Student: The target is a GrxA family glutaredoxin from Pseudaeromonas: MEKVTIYGKPMCPYCDMAVSVCRQKGFEFEYIDIFAKQMSIADLHDIVGKPVRTVPQIFVGDQHIGGYTDFAAWLTEQGQA

The starting nanobody, numbered sequentially along its chain, is: QVQLVESGGGLVQAGGSLRLSCTASGYISSFHLEAWYRQAPGKERELVAAILNSGNTIYADSVKGRFTISRDNTKNTVSLQMDSLKPEDTAVYYCNALPGEYEGFGADAFWGQGTQVTVSS

Folding the sequences together gives this model.
Amino acid sequence: MEKVTIYGKPMCPYCDMAVSVCRQKGFEFEYIDIFAKQMSIADLHDIVGKPVRTVPQIFVGDQHIGGYTDFAAWLTEQGQA
Amino acid sequence: QVQLVESGGGLVQAGGSLRLSCTASGYISSFHLEAWYRQAPGKERELVAAILNSGNTIYADSVKGRFTISRDNTKNTVSLQMDSLKPEDTAVYYCNALPGEYEGFGADAFWGQGTQVTVSS
Repeated sequence: MEKVTIYGKPMCPYCDMAVSVCRQKGFEFEYIDIFAKQMSIADLHDIVGKPVRTVPQIFVGDQHIGGYTDFAAWLTEQGQA
Repeated sequence: QVQLVESGGGLVQAGGSLRLSCTASGYISSFHLEAWYRQAPGKERELVAAILNSGNTIYADSVKGRFTISRDNTKNTVSLQMDSLKPEDTAVYYCNALPGEYEGFGADAFWGQGTQVTVSS
């Protein structure tokens, strides 16, 4: 499985849950704190390639998966739930 | 206005048990996610356990097998049963709830004020 990239912020339960799933499943992942990076909504929009207003934003390799519930559903489809 | 109130914290010897409760009051529909976080002195607040509206649960590795999150929808209460407590579990424990499936840049979860758990060796 390609590297998981999680764009998130502090004090974000769904962000923390995405990280926890990656740790528990043993996935290679990177967590990017958008506040620490001083990223705006426009910066996140550019990274995703479409308008988004929420975190987390989760990628597997170059593929945009979406938020936590999208990631959980995607894992089920991959037989890794 | 929604208020989350934690209870059940206290002092306990290592190996002991505590049960934390978080009761939501005010205008409420169901939450999509409810969680417990904890913060030890000088450390960042960390996720301990979460329960989704589906009933699925997630636990931090450090508490898996020792802690159990559960929800009583009839009382709007989420609980954290903490067994086999260790001194490293000492922290302020915070209840957290999300009304929606996503968390936006300006949208905040609801948080309780915290309850102290102290585990003596």

Tutor: Every structure and outcome here comes from computational prediction, not from an assay.

Student: Does A50L+Y102S send binding up, down, or leave it flat?

Tutor: Down, by prediction, so the start remains the baseline. Neither design docks convincingly, leaving no contacts to explain why.

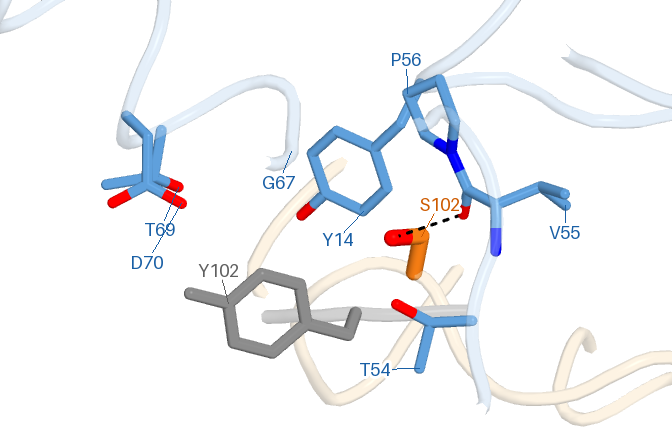
Y102S is shown near target Y14, T54 and D70, with the old side chain gray, the new orange and target residues blue. Only one of the repeated predictions is pictured each time, with dashes for its possible hydrogen bonds; the discussion ignores those that don't recur across predictions.

Student: Does I58F+G104P retain less affinity than the baseline?

Tutor: No, it is predicted to hold far more, and becomes the baseline. A definite pose emerges: F58 in CDR2 rests against target helix residues M17 and S20, while P104 in CDR3 grazes target K9 and R53. The ring may cover the helix and proline may stiffen the loop, but their contributions cannot be separated.

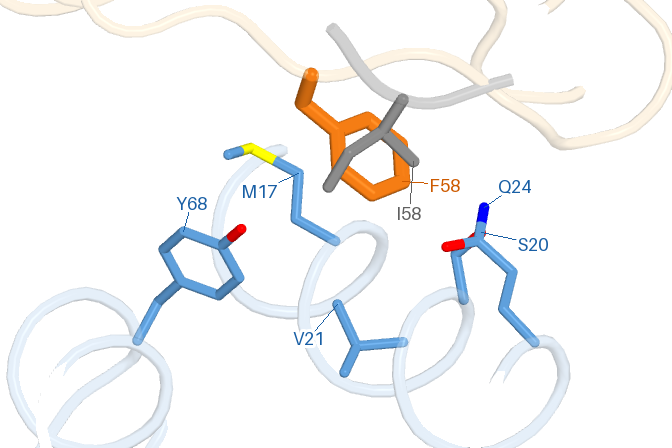
I58F is shown near target M17, S20 and V21.

Student: Would F105I bind better or worse?

Tutor: Worse, in the model. In CDR3, F105 nestles against target I34, F35 and I41. Isoleucine keeps the backbone hydrogen bond to target R53 and gains loop contacts, but leaves I41. Binder Y37 and L47 also lose packing against target D16 and M17, suggesting an unfavorable shift in seating.

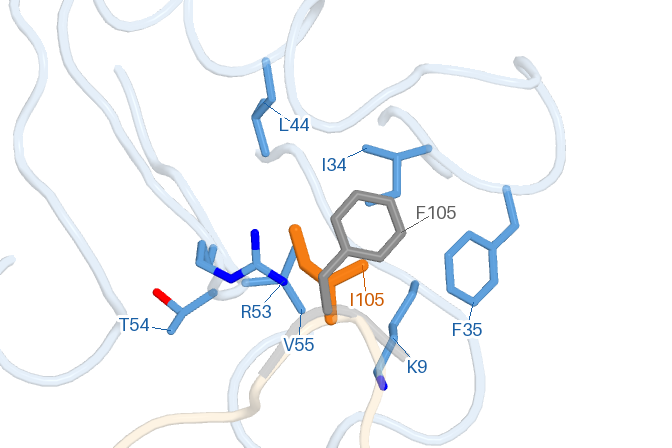
F105I is shown near target I34, F35 and R53.

Student: Can F58Y+G106Y be regarded as beneficial?

Tutor: No, it is predicted to be detrimental. Binder Y58 keeps the ring's packing and adds a hydrogen bond to target S20, while Y106 reaches target I41 where glycine has no stable contact. These gains do not explain the decline.

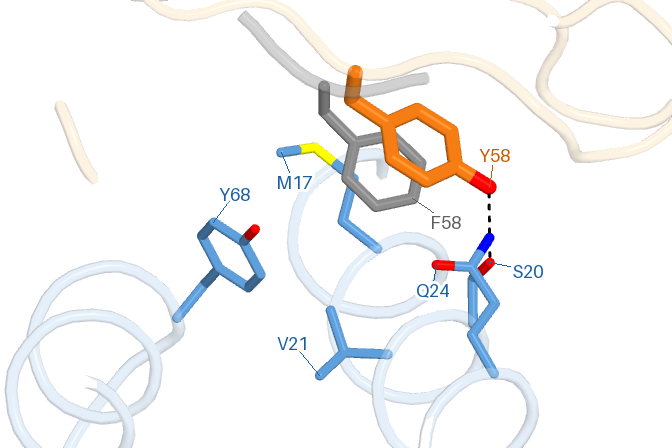
F58Y is shown near target M17 and S20.

Student: With H32D+E103L, would the binder hold on more firmly?

Tutor: No, about as firmly, by prediction, so neither mutation is kept. Binder position 32 in CDR1 still only brushes target Y14. Leucine at 103, like glutamate, lies against target C12 and pairs backbones with V55, a bond that needs no particular side chain.

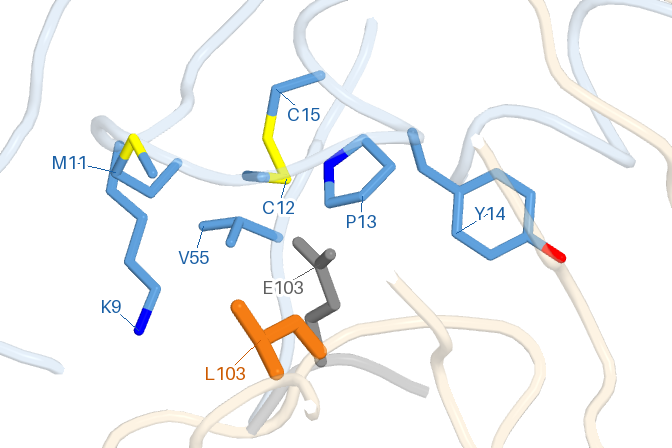
E103L is shown near target C12 and V55.

Student: Up, down, or flat for L52Y+F105Y?

Tutor: Predicted binding goes far down. In the baseline, binder L52 meets target Y14 and F105 occupies a hydrophobic patch; the mutant has no reliable pose. Extra bulk at 52 or a buried hydroxyl at 105 could be responsible.

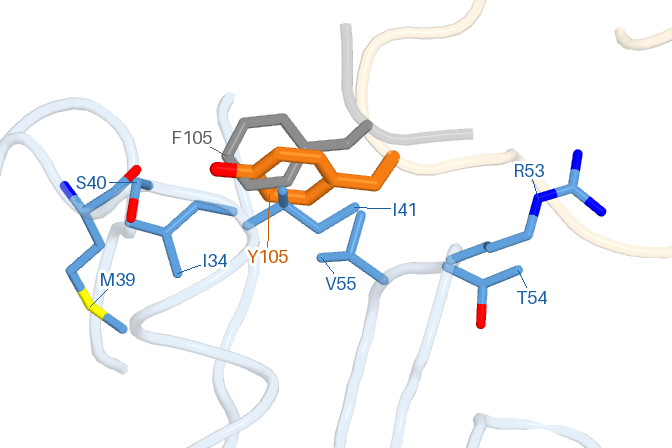
F105Y is shown near target I34, I41 and R53.

Student: Does L33R+F58D retain less affinity?

Tutor: Yes, far less is predicted, and the nanobody no longer docks convincingly. Binder L33 in CDR1 ordinarily covers target P13, Y14 and M17, with F58 also against M17. Charged side chains probably suit this largely nonpolar surface poorly, since burying them strips away their water.

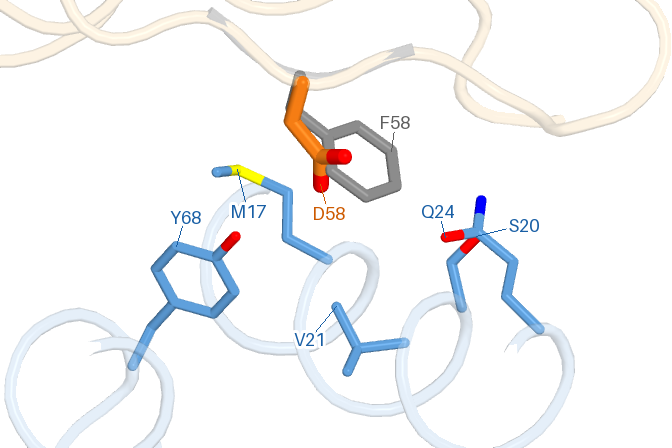
F58D is overlaid on the baseline pose near target M17 and S20.

Student: Would L33F+F105Q bind better or worse?

Tutor: Worse, as computed. Binder F33 keeps leucine's partners, but Q105 merely skims target I41, giving up I34, F35 and the backbone bond to R53. That points toward the polar glutamine, although it is not tested alone.

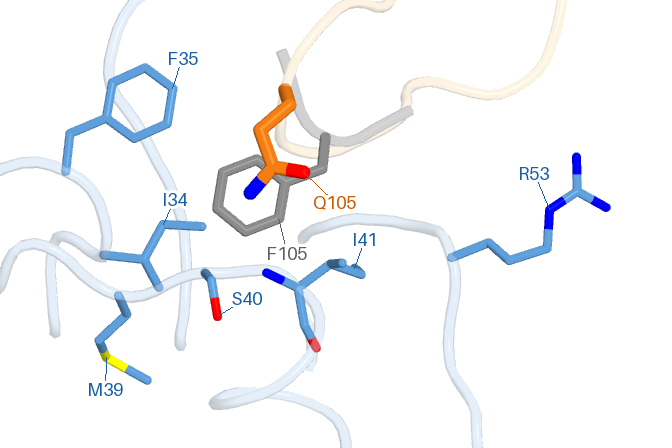
F105Q is shown near target I34, F35 and I41.

Student: Is A50Y+F58Y beneficial for engaging the target?

Tutor: No, it is predicted to be highly detrimental, with no dependable pose. Binder A50 and F58 both touch target M17 in the baseline, so replacing the tiny alanine with tyrosine may overcrowd that spot.

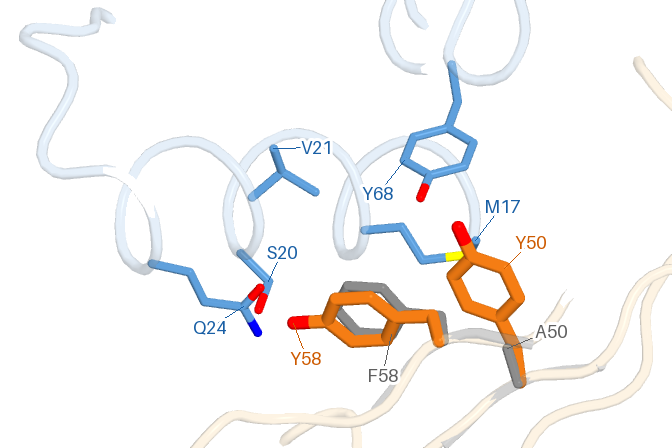
A50Y+F58Y is overlaid on the baseline pose near target M17, S20 and Q24.

Student: Would E101L+F105I give a firmer hold?

Tutor: No, a less firm one is expected. Binder L101, like glutamate, only grazes target Y14, adding a faint touch on T69. I105 keeps just target F35, and packing against target D16 and M17 by binder Y37 and L47 disappears again. Binder Y59 also loses its backbone bond to target Q24.

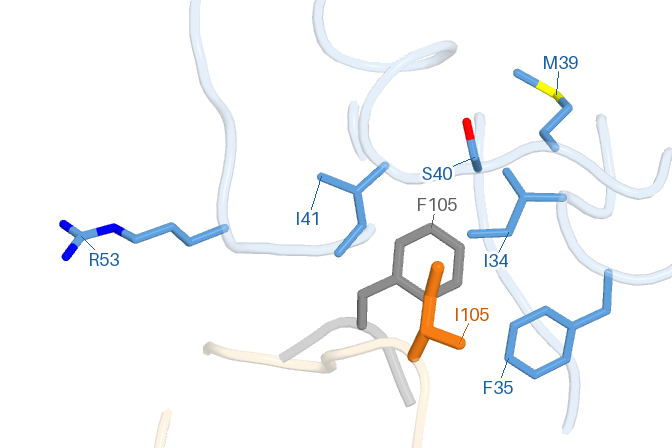
F105I is shown near target I34, F35 and I41.

Student: Up, down, or flat for E103L+F105I?

Tutor: Up, in the prediction, making this the baseline. Binder L103 adds packing against target K9 and V55 to that on C12. I105 trades target I41 for R53 and T54 and gains a backbone bond to K9, while both backbone pairings survive. F105I alone is unfavorable, so its value depends on L103; perhaps the two settle against the target's loops together.

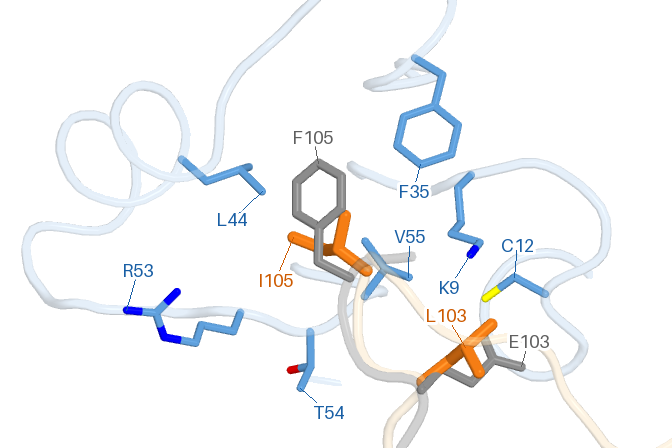
E103L+F105I is shown near target K9, C12, F35 and V55.

Student: Does L52V+L103E retain less affinity than this baseline?

Tutor: Yes, much less, by prediction, even though E103 keeps leucine's contacts and forms a salt bridge with target K9. The shorter V52 loses light touches on target M17 and T69, and binder A50, F58 and E101 each lose a contact. Restoring glutamate alongside I105 may contribute, but so may the valine.

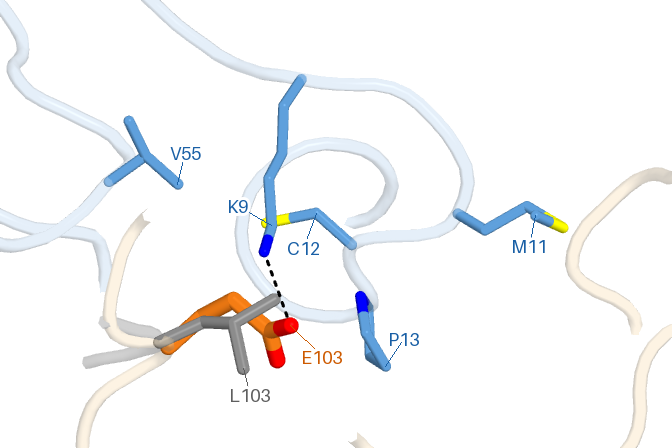
L103E is shown near target K9, C12 and V55.

Student: Would L33H+Y102R bind better or worse?

Tutor: Far worse, in the model. Binder H33 keeps target Y14 but loses P13 and M17. R102 replaces tyrosine's hydrogen bond to target D70 with a salt bridge and loses target G67. The charge pair plausibly fails to repay the lost nonpolar packing.

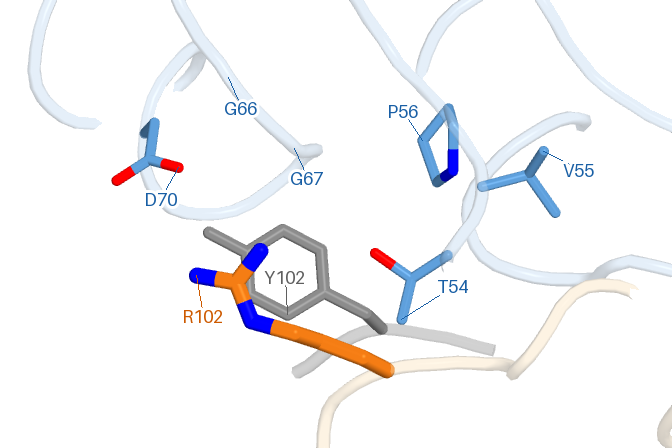
Y102R is shown near target T54, G67 and D70.

Student: Can Y102G+A109S be considered beneficial?

Tutor: Yes, it is predicted to be, and both mutations join the baseline. G102 gives up tyrosine's packing on target T54 and G67 and its bond to D70, and S109 only brushes target P13, where alanine sits snugly. However, binder G100 gains a backbone bond to target Y14, R45 reaches target M11, and I105 reaches target I41. Glycine may let CDR3 settle more favorably, though serine's share is unknown.

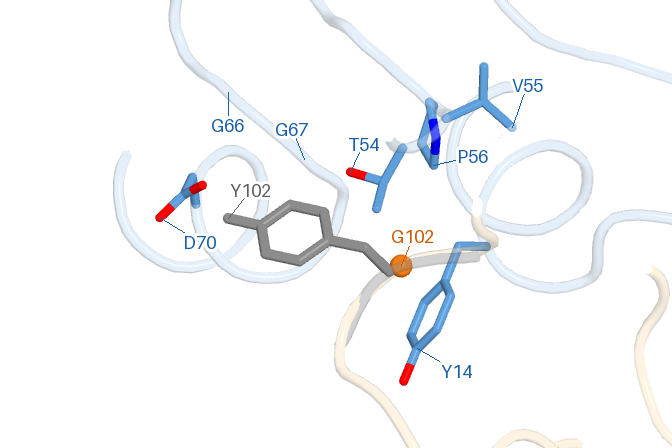
Y102G is shown near target Y14, T54 and D70.

Student: With L98V, would the binder hold on more firmly?

Tutor: Yes, more firmly, as computed, and it becomes the baseline. In CDR3, V98 keeps leucine's contact with target Y14 and adds P13, although binder L103 loses its packing against target V55. The compact, branched valine seems to fit better beside those two target rings.

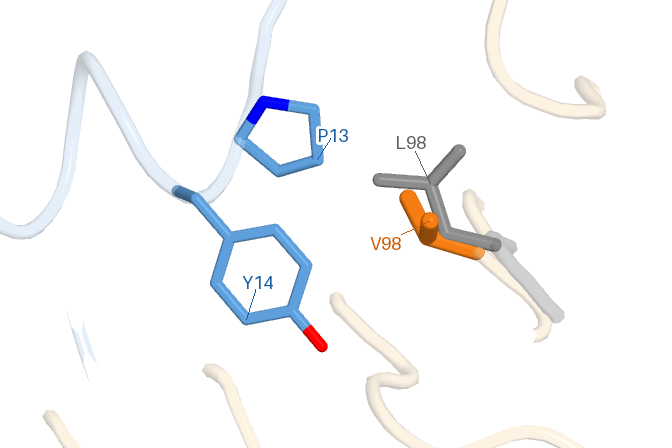
L98V is shown near target P13 and Y14.

Student: Up, down, or flat for L33V+L103V?

Tutor: Sharply down, by prediction. Binder V103 preserves leucine's contacts, but V33 loses target P13 and M17, and V98 slips off target Y14. Valine is probably too short at 33, though the paired mutation leaves that uncertain.

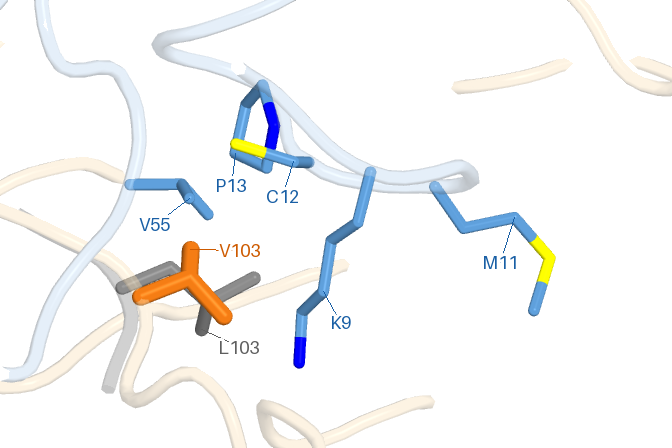
L103V is shown near target K9, C12 and V55.

Student: Which design comes out best overall?

Tutor: The one carrying I58F+L98V+Y102G+E103L+G104P+F105I+A109S, predicted to bind far better than the start: QVQLVESGGGLVQAGGSLRLSCTASGYISSFHLEAWYRQAPGKERELVAAILNSGNTFYADSVKGRFTISRDNTKNTVSLQMDSLKPEDTAVYYCNAVPGEGLPIGADSFWGQGTQVTVSS

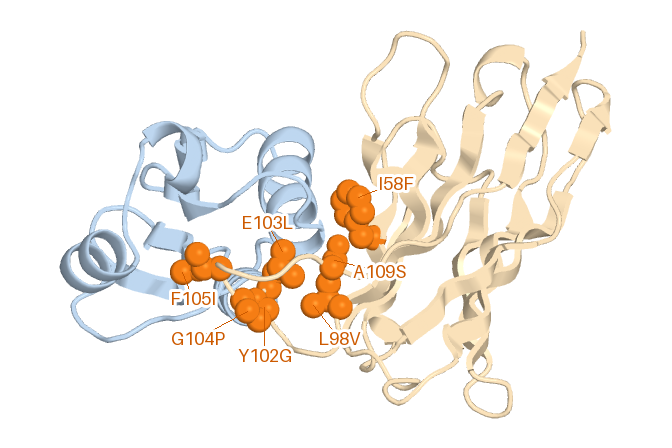
The final complex is shown with the target pale blue, the binder pale orange and side chains that differ from the start as orange spheres.

Student: What does this target want from a binder?

Tutor: The predictions favor well-sized hydrophobic side chains along the target helix running from P13 to Q24: leucine at binder 33 across P13, Y14 and M17, valine at 98 beside P13 and Y14, and phenylalanine at 58 over M17, S20, V21 and Q24. Hydrogen bonds supplement them, from binder H32 and G100 to target Y14, Y37 to target D16, and Y59 and D61 to target Q24.

In CDR3, they favor L103 and I105 together, the first against target K9 and C12, the second against target I34, F35 and I41, with their backbones paired to target V55 and R53. Glycine at 102 and proline at 104 may help shape that loop, though neither is tested alone.

They disfavor mutants with charged, polar or shorter residues at binder 33, aspartate or tyrosine at 58, polar groups at 105, or tyrosine at 50 or 52, all judged from paired mutations. An added salt bridge or hydrogen bond is no guarantee of better predicted binding, especially when packing is lost elsewhere.